The target is a DUF6869 domain-containing protein from Gammaproteobacteria.

Target sequence: MENNSYKIKTDELSKEWIEAYTNEESNDVDLHWAIEYVIELAYKSNYDELWKFIKHTYQQDILQKIISILAAGPMEDLLLKAGEQYIDDIKELARKYPKFNYLLGGVWQNYISADVWMRVLKARNEAW

Starting nanobody (VHH) binder: QVQLVESGGGLVQPGGSLRLSCAASGIIFLILTMGWYRQAPGKQRELVARSLSRRITDYADSVKGRFTISRDNDKSTVYLQMNSLKPEDTAVYYCNIRYLTPESTKPGESWGQGTQVTVSS

The predicted pose of the binder on its target:
Amino acid sequence: MENNSYKIKTDELSKEWIEAYTNEESNDVDLHWAIEYVIELAYKSNYDELWKFIKHTYQQDILQKIISILAAGPMEDLLLKAGEQYIDDIKELARKYPKFNYLLGGVWQNYISADVWMRVLKARNEAW
Amino acid sequence: QVQLVESGGGLVQPGGSLRLSCAASGIIFLILTMGWYRQAPGKQRELVARSLSRRITDYADSVKGRFTISRDNDKSTVYLQMNSLKPEDTAVYYCNIRYLTPESTKPGESWGQGTQVTVSS
């Protein structure tokens, strides 16, 4: 019995997520449903949906601040939680697309495994 | 620069409770994460609890049900309520924050100096 007659489409999630961070509101940006939804993708092991979200969102015309949040939040979360699974795809995108390579420049090691981190460093041109 | 000051550590008996506080000072536009890490002698620093938003937290399995993280964004303060303490919880506890300032397009990170928690066996 399917109870999810709808799922949030990646483009809709991306739009709402970007808007939540673009608006100049005081304190509770992180209460926006799209922000919590994206955090939960990583922390509920929905890595394929998270990866689709990242791939869609980095391509959008967004402010540097939003690119920084994408790198430091969702991208780092994917690498931390599932880096081994995605690192080959990440390296390929970083090789092909300067904009994705740029996104990786905002990623910190944090607690990403040493093996995955070394491969990130080899894939990206520079940190910013 | 954001500076962090931890407090609330100390010596307690097994089964006791402590409440750690970490106050952030400096100009912050957006807090990305706030959390607590710990390091026991001879071990690597490990995550204890991290607030990813007001509603979403990430707890180490060893502390789930016993520790509760909370944050007061008005005071730029994160708390760790530690209940049912065990000797295995003995460590230096460090506060960590990742943040954006109004003028920065890059995240910053700050660590506290650490506060000792000792649970006597």
């Amino acid at each position: 019995m399917e109870n999810n007659s709808y799922k949030i489409k990646t483009d809709e999630l991306s739009k709402e997520w970007i808007e939540a961070y673009t608006n100049e509101e005081s304190n509770d940006v992180d209460l926006h449903w799209a922000i919590e939804y994206v955090i939960e993708l990583a922390y509920k092991s929905n890595y394929d949906e998270l990866w689709k979200f990242i791939k869609h969102t980095y391509q959008q015309d967004i402010l540097q601040k939003i690119i920084s949040i994408l790198a430091a939040g969702p991208m780092e979360d994917l690498l931390l939680k599932a880096g081994e699974q995605y690192i080959d795809d990440i390296k390929e995108l970083a090789r092909k697309y300067p904009k994705f390579n740029y996104l990786l420049g905002g990623v910190w090691q944090n607690y990403i495994s040493a093996d995955v981190w070394m491969r990130v460093l080899k894939a990206r041109n520079e940190a910013w | 620069q954001v500076q962090l000051v931890e407090s609330g550590g100390g010596l307690v008996q097994p089964g006791g409770s402590l409440r750690l506080s970490c106050a952030a000072s400096g100009i912050i536009f957006l807090i990305l994460t706030m959390g607590w890490y710990r390091q026991a002698p001879g071990k690597q620093r490990e995550l204890v609890a991290r607030s990813l938003s007001r509603r979403i937290t990430d707890y180490a399995d060893s502390v789930k049900g016993r520790f509760t993280i909370s944050r007061d964004n008005d005071k730029s303060t994160v708390y760790l309520q530690m209940n049912s303490l065990k000797p295995e919880d003995t460590a230096v506890y460090y506060c960590n924050i990742r943040y954006l300032t109004p003028e920065s397009t890059k995240p910053g990170e700050s660590w506290g100096q650490g506060t000792q928690v000792t649970v006597s066996s």

All structures and outcomes described here are computational predictions, judged at the binding interface rather than measured.

The first step is Arg98→Trp, in the binder's CDR3. When it is applied, predicted binding weakens sharply. Arg98 forms a salt bridge with target Glu76 and rests against target Trp108, whereas the tryptophan variant cannot be placed reliably on the target. Lost charge, added bulk or both may be responsible. The starting design remains the parent, the design on which the next substitution is made.

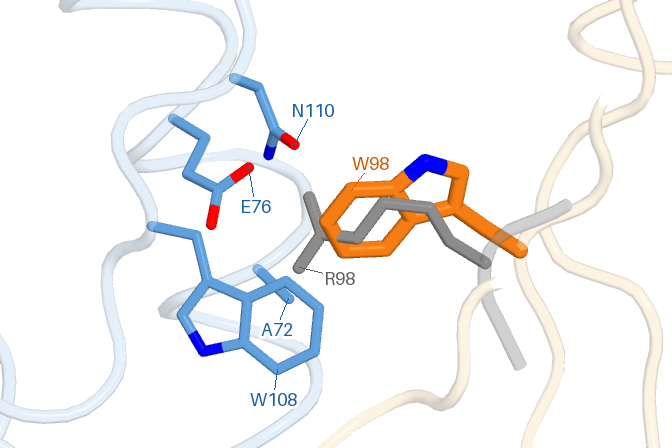
Arg98→Trp, with the old side chain in gray, the new one in orange, and target Ala72, Glu76, Trp108 and Asn110 in blue. Dashes in these pictures mark polar contacts in a single prediction; some don't hold up in repeat predictions, and the text doesn't count them.

The Leu30→Ile + Arg98→Lys variant is predicted to bind neither better nor worse than the parent. In CDR1, Ile30 meets target Tyr21 as leucine does. Lys98 gives up the contact with target Trp108, but keeps the salt bridge to Glu76 and hydrogen-bonds to the backbone of target Ala72. Both substitutions preserve the side chain's character, which probably explains the tolerance. Neither is kept.

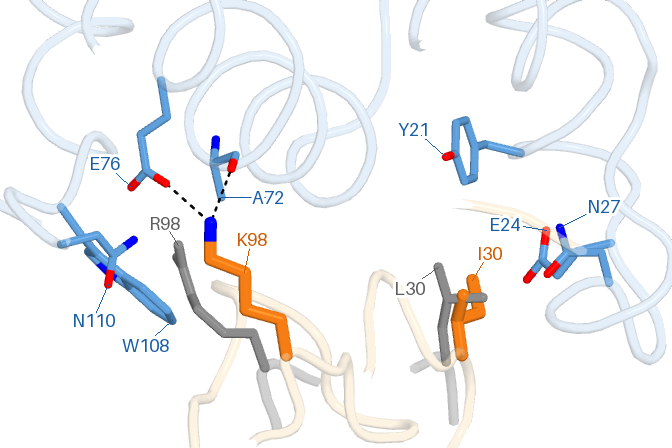
Leu30→Ile + Arg98→Lys, with target residues including Tyr21, Ala72, Glu76 and Trp108.

With Ile56→Gly in CDR2, computed affinity falls steeply. Ile56 lies against Glu36, Ile39 and Glu40 on a target helix, and without its side chain no dependable binding arrangement emerges. Glycine presumably removes needed packing and may also loosen the loop. The parent keeps Ile56.

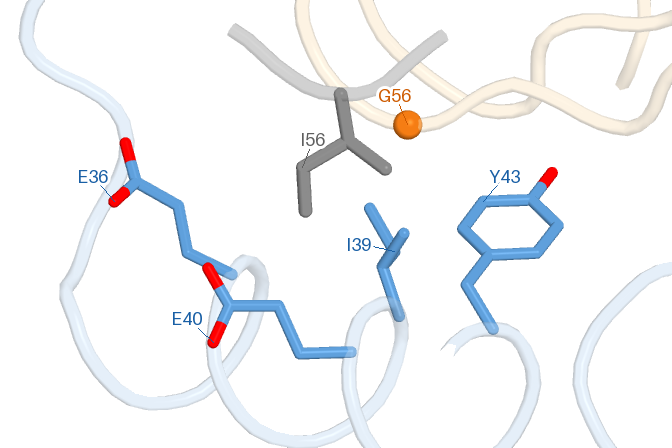
Ile56→Gly, with target Glu36, Ile39, Glu40 and Tyr43.

Swapped into the parent, Arg98→Thr severely impairs modelled binding. The resulting complex is too uncertain for its contacts to be read. Threonine is short and neutral, so it cannot replace the salt bridge to target Glu76. Since small threonine and large tryptophan both fare badly while lysine is tolerated, charge seems to matter more than size. Arg98 stays.

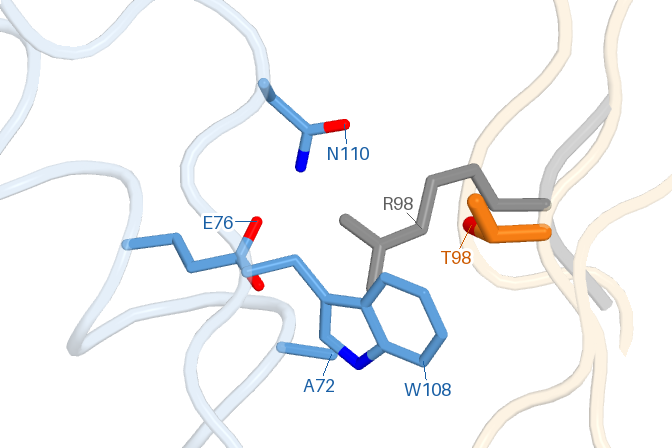
Arg98→Thr, with target Ala72, Glu76, Trp108 and Asn110.

When Phe29→Leu is applied in CDR1, binding is expected to strengthen. Phenylalanine leans on target Lys65, while Leu29 instead makes a backbone hydrogen bond to target Ser26. Binder Arg55 also gains a hydrogen bond to the backbone of target Leu31. The smaller side chain may let the binder settle closer to this target loop. The variant becomes the parent.

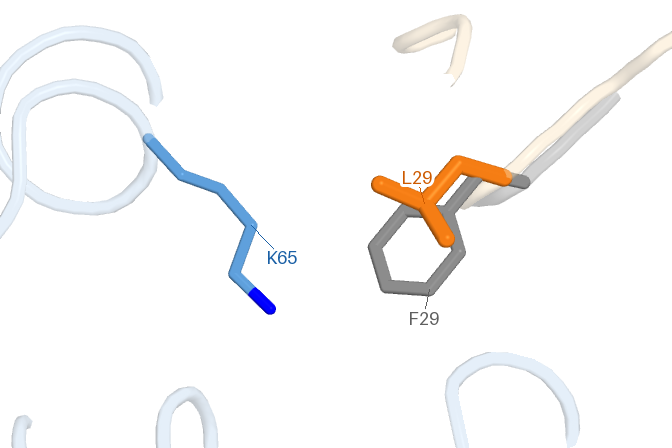
Phe29→Leu, with target Lys65.

The Glu109→Asp variant looks, in the prediction, about as good a binder as the parent. Either acidic residue at this CDR3 position touches target Trp108, so the contact apparently does not need glutamate's extra length. The parent is unchanged.

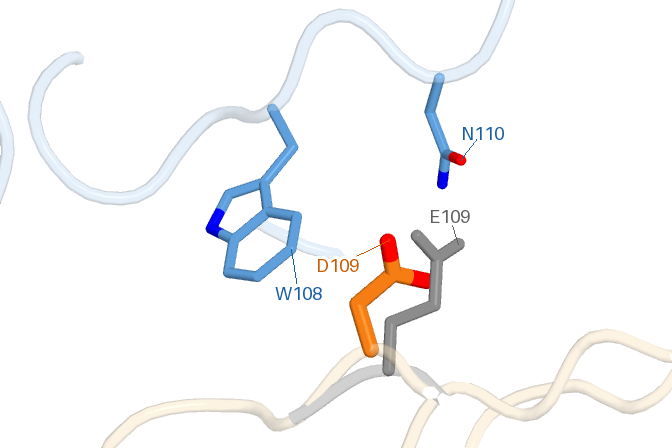
Glu109→Asp, with target Trp108 and Asn110.

With Arg50→Asp in CDR2, predicted affinity stays roughly put. Arg50 donates a hydrogen bond to target Tyr43, and aspartate makes no lasting contact in its place. That even a charge reversal passes so quietly suggests the bond contributes little. The substitution is not carried forward.

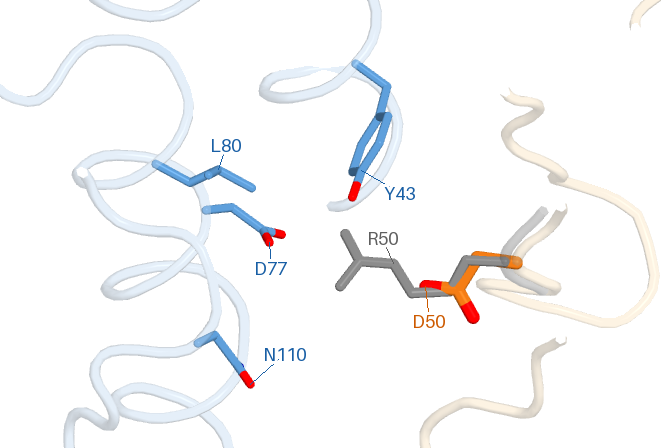
Arg50→Asp, with target Tyr43, Asp77, Leu80 and Asn110.

Introduced into the parent, Leu30→Thr + Gly108→Tyr impairs computed binding. Leu30 nestles against target Tyr21 and Ile69, but the smaller, more polar threonine only grazes target Lys65. In CDR3, Tyr108 scarcely reaches target Trp108, just like the glycine it replaces, and binder Lys106 loses its hydrogen bond to the backbone of target Trp128. Lost hydrophobic packing is a plausible cause, although this step does not separate the substitutions. Both are dropped.

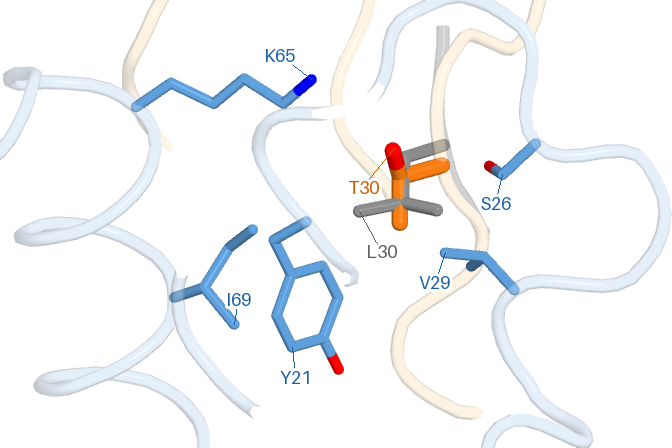
Leu30→Thr, with target Tyr21, Ser26, Val29, Lys65 and Ile69.

When Leu52→Tyr is made in CDR2, the modelled hold on the target weakens greatly. Leu52 contacts target Ile39 and Tyr43, while tyrosine retains only Ile39. Binder Ile56 now reaches Tyr43, but binder Arg50 loses its hydrogen bond there, and binder Ser53 loses both its contact with target Asp30 and its hydrogen bond to target Glu36. The larger ring seems to disturb a closely fitted patch, and Leu52 is retained.

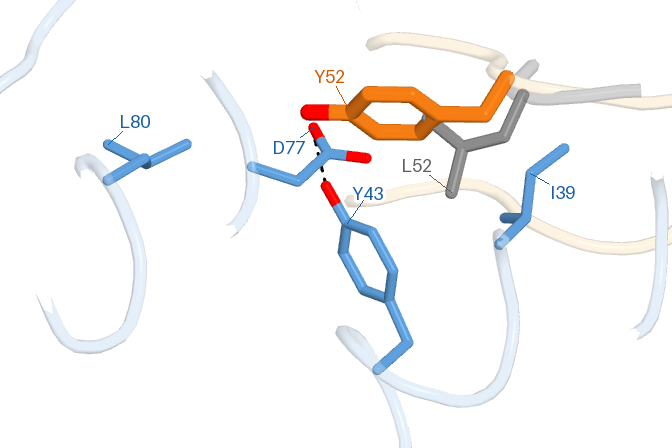
Leu52→Tyr, with target Ile39, Tyr43, Asp77 and Leu80.

The Leu32→Gly + Arg55→Glu variant is predicted to be a far worse binder than the parent. In CDR2, Arg55 forms a salt bridge with target Glu36 and engages target Leu31, whereas Glu55 puts a negative charge beside that same acid. In CDR1, Gly32 loses a light touch on target Ile69, which binder Ile31 now contacts. Binder Leu30 also leaves target Tyr21, and binder Ser53 and Arg54 lose hydrogen bonds. Charge repulsion is a likely contributor, but the glycine may share the blame. The pair is discarded.

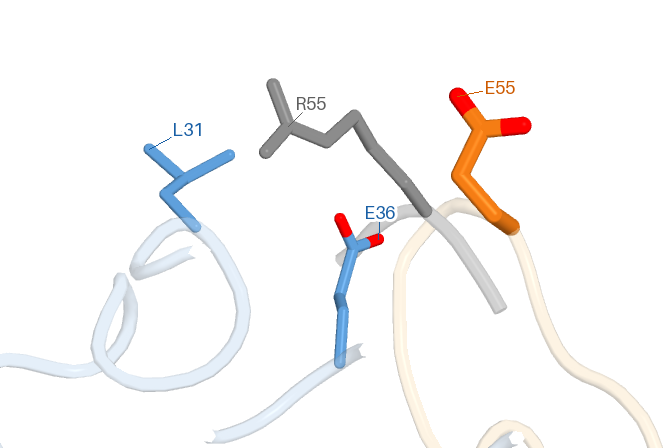
Arg55→Glu, with target Leu31 and Glu36.

With Gly108→Asn, affinity is expected to remain about level. Like glycine, asparagine only brushes target Trp108. The hydrogen bond from binder Lys106 to target Trp128 disappears again, this time at no evident cost, which suggests it is dispensable. The parent keeps Gly108.

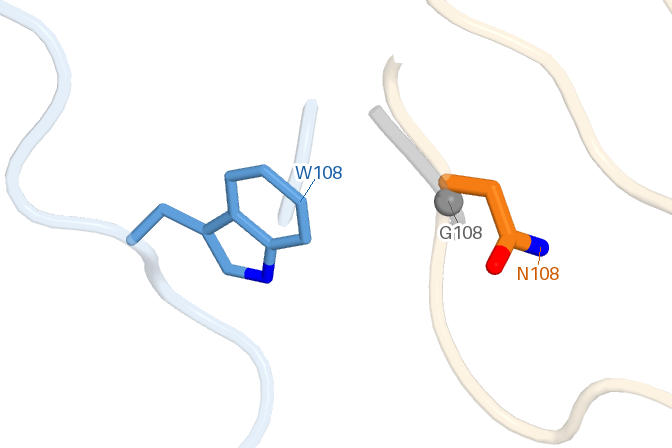
Binder Gly108→Asn, with target Trp108.

Placed in the parent, Asp58→Lys + Glu109→Trp reduces predicted binding. Lys58 in CDR2 still meets target Tyr43, and Trp109 adds target Asn110 to the existing contact with Trp108. Binder Arg98 gains target Ala72, but binder Arg55 stops packing against target Glu36, and binder Lys106 loses its bond to Trp128. New contacts evidently do not guarantee a gain, and the loss cannot be assigned to either substitution alone. Neither is adopted.

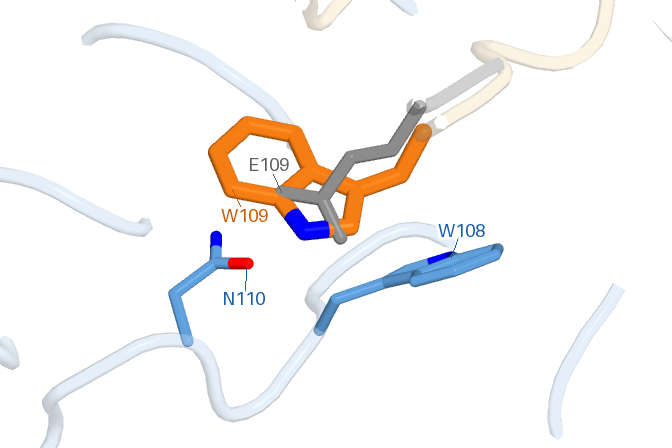
Glu109→Trp, with target Trp108 and Asn110.

When Thr105→Gly is applied in CDR3, computed binding strengthens. Glycine gives up threonine's contact with target Gln64 but keeps the backbone hydrogen bond to target Ser68. Binder Pro107 now rests on target Trp128, while the hydrogen bond from binder Lys106 to that residue is lost. Glycine's backbone freedom may help the loop bring proline against the aromatic ring. This variant, which also carries Leu29, is the new parent.

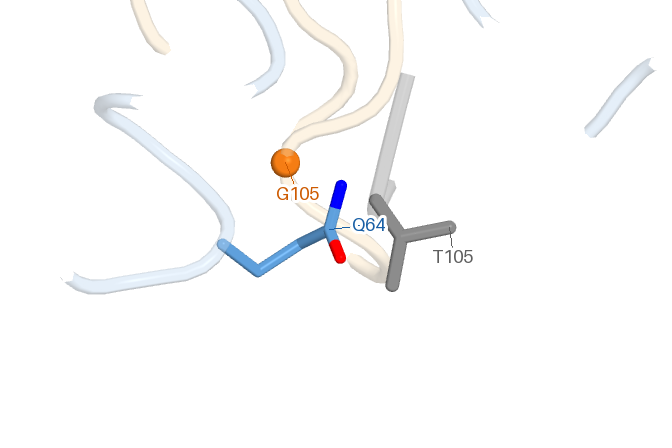
Thr105→Gly, with target Gln64.

The Pro102→Arg variant looks no better or worse than the parent in modelled binding. Neither residue at this CDR3 position makes sustained contact with the target, so the new charge has no apparent partner. Elsewhere, binder Asn73 picks up target Asn27 and binder Arg54 stops packing against target Asp30. Pro102 stays.

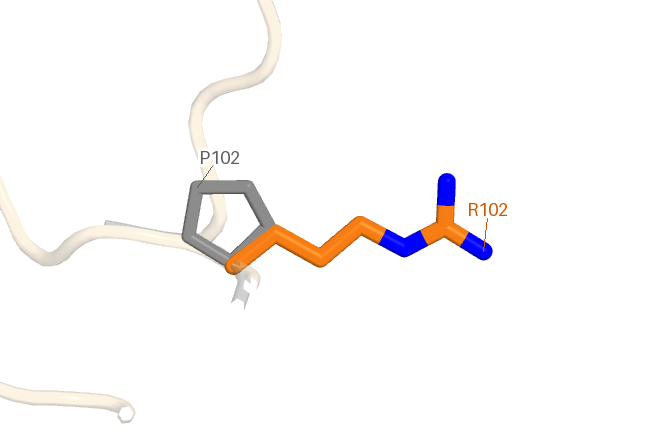
Pro102→Arg, with no target residue near enough to be drawn.

With Ser53→Lys in CDR2, affinity is predicted to drop dramatically. Serine sits against target Asp30, and the lysine variant yields no trustworthy placement. A positive charge might seem attractive near target Asp30 and Glu36, but there may simply be no room for a long side chain. The parent keeps serine.

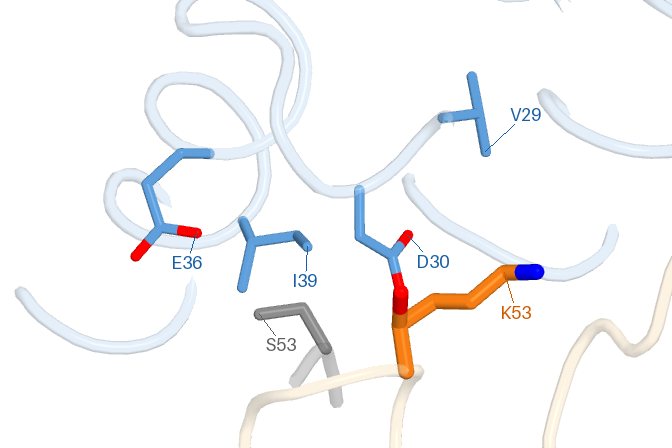
Ser53→Lys, with target Val29, Asp30, Glu36 and Ile39.

Swapped into the parent, Arg98→Asn impairs predicted binding. The salt bridge to target Glu76 and the packing against target Trp108 give way to a faint contact with target Asn110. Binder Pro107 gains target Gly106 and Trp108, evidently without making up the difference. This again points to a need for positive charge at position 98, and arginine remains.

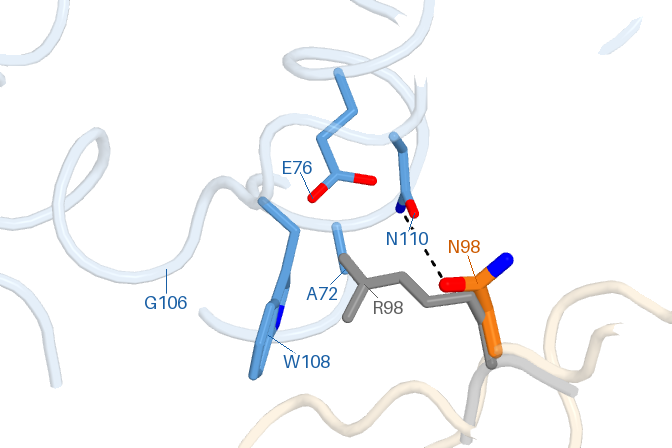
Arg98→Asn, with target Ala72, Glu76, Gly106, Trp108 and Asn110.

When Leu29→Pro + Leu100→Ile is applied, binding is expected to tighten. In the current parent, Leu29 no longer holds a stable contact, whereas Pro29 makes a backbone hydrogen bond to target Asn27. Binder Ile31 also gains a backbone hydrogen bond and packing there. In CDR3, Ile100 keeps leucine's contact with target Ile69 and adds Ser68. In exchange, binder Arg54 loses its bond to Asn27 and its packing against target Asp30, and binder Arg55 stops resting on target Leu31. Proline may hold CDR1 in a suitable shape, and isoleucine may fit the helix better, but neither is tested alone. Both are carried forward.

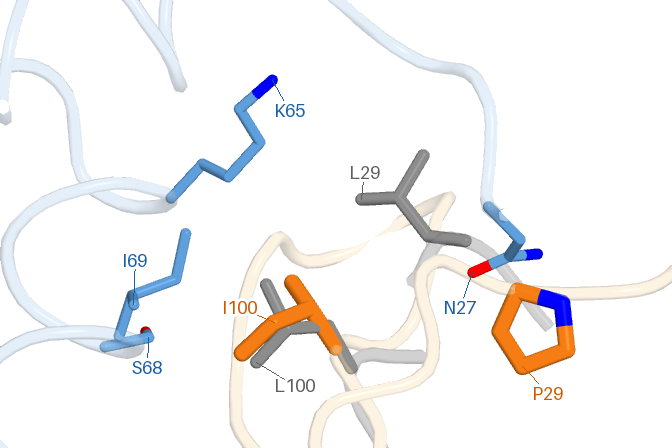
Leu29→Pro + Leu100→Ile, with target Asn27, Lys65, Ser68 and Ile69.

The best design overall differs from the start by Phe29→Pro + Leu100→Ile + Thr105→Gly. It is predicted to bind far better than the starting nanobody, and its interface is modelled with confidence.

Final sequence: QVQLVESGGGLVQPGGSLRLSCAASGIIPLILTMGWYRQAPGKQRELVARSLSRRITDYADSVKGRFTISRDNDKSTVYLQMNSLKPEDTAVYYCNIRYITPESGKPGESWGQGTQVTVSS

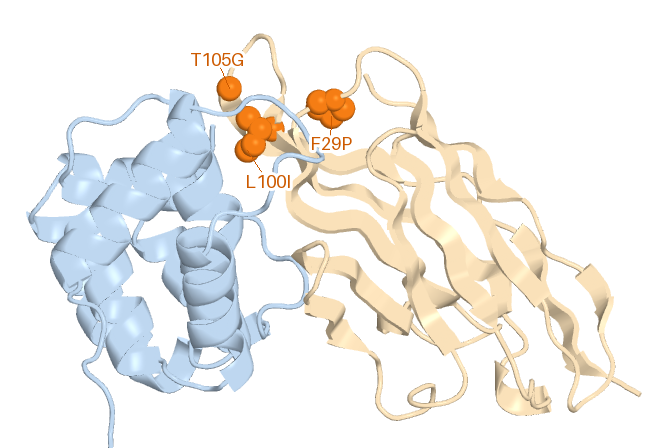
The final complex, with the target in pale blue, the binder in pale orange, and the side chains that differ from the start as orange spheres.

Against this target, the predictions favor positive binder side chains facing the acids on its helices. Position 98 needs arginine, or perhaps lysine, opposite target Glu76. Arg55 appears to serve similarly opposite target Glu36, though that evidence comes from a paired substitution. The predictions also favor aliphatic packing, with binder Leu52 and Ile56 around target Ile39, and probably binder Leu30 on target Tyr21 and Ile100 on target Ser68 and Ile69.

The predicted gains seem to come largely from loop fit. They favor glycine at binder position 105, and leucine or proline over phenylalanine at 29, with proline tested only alongside Ile100. Binder positions 50, 102, 108 and 109 tolerate the single substitutions tried but gain nothing from them. The changes to avoid in the binder are a neutral residue at 98, a bulky ring at 52, a long side chain at 53 and removal of the side chain at 56, along with, less certainly, an acid at 55 or a small polar residue at 30.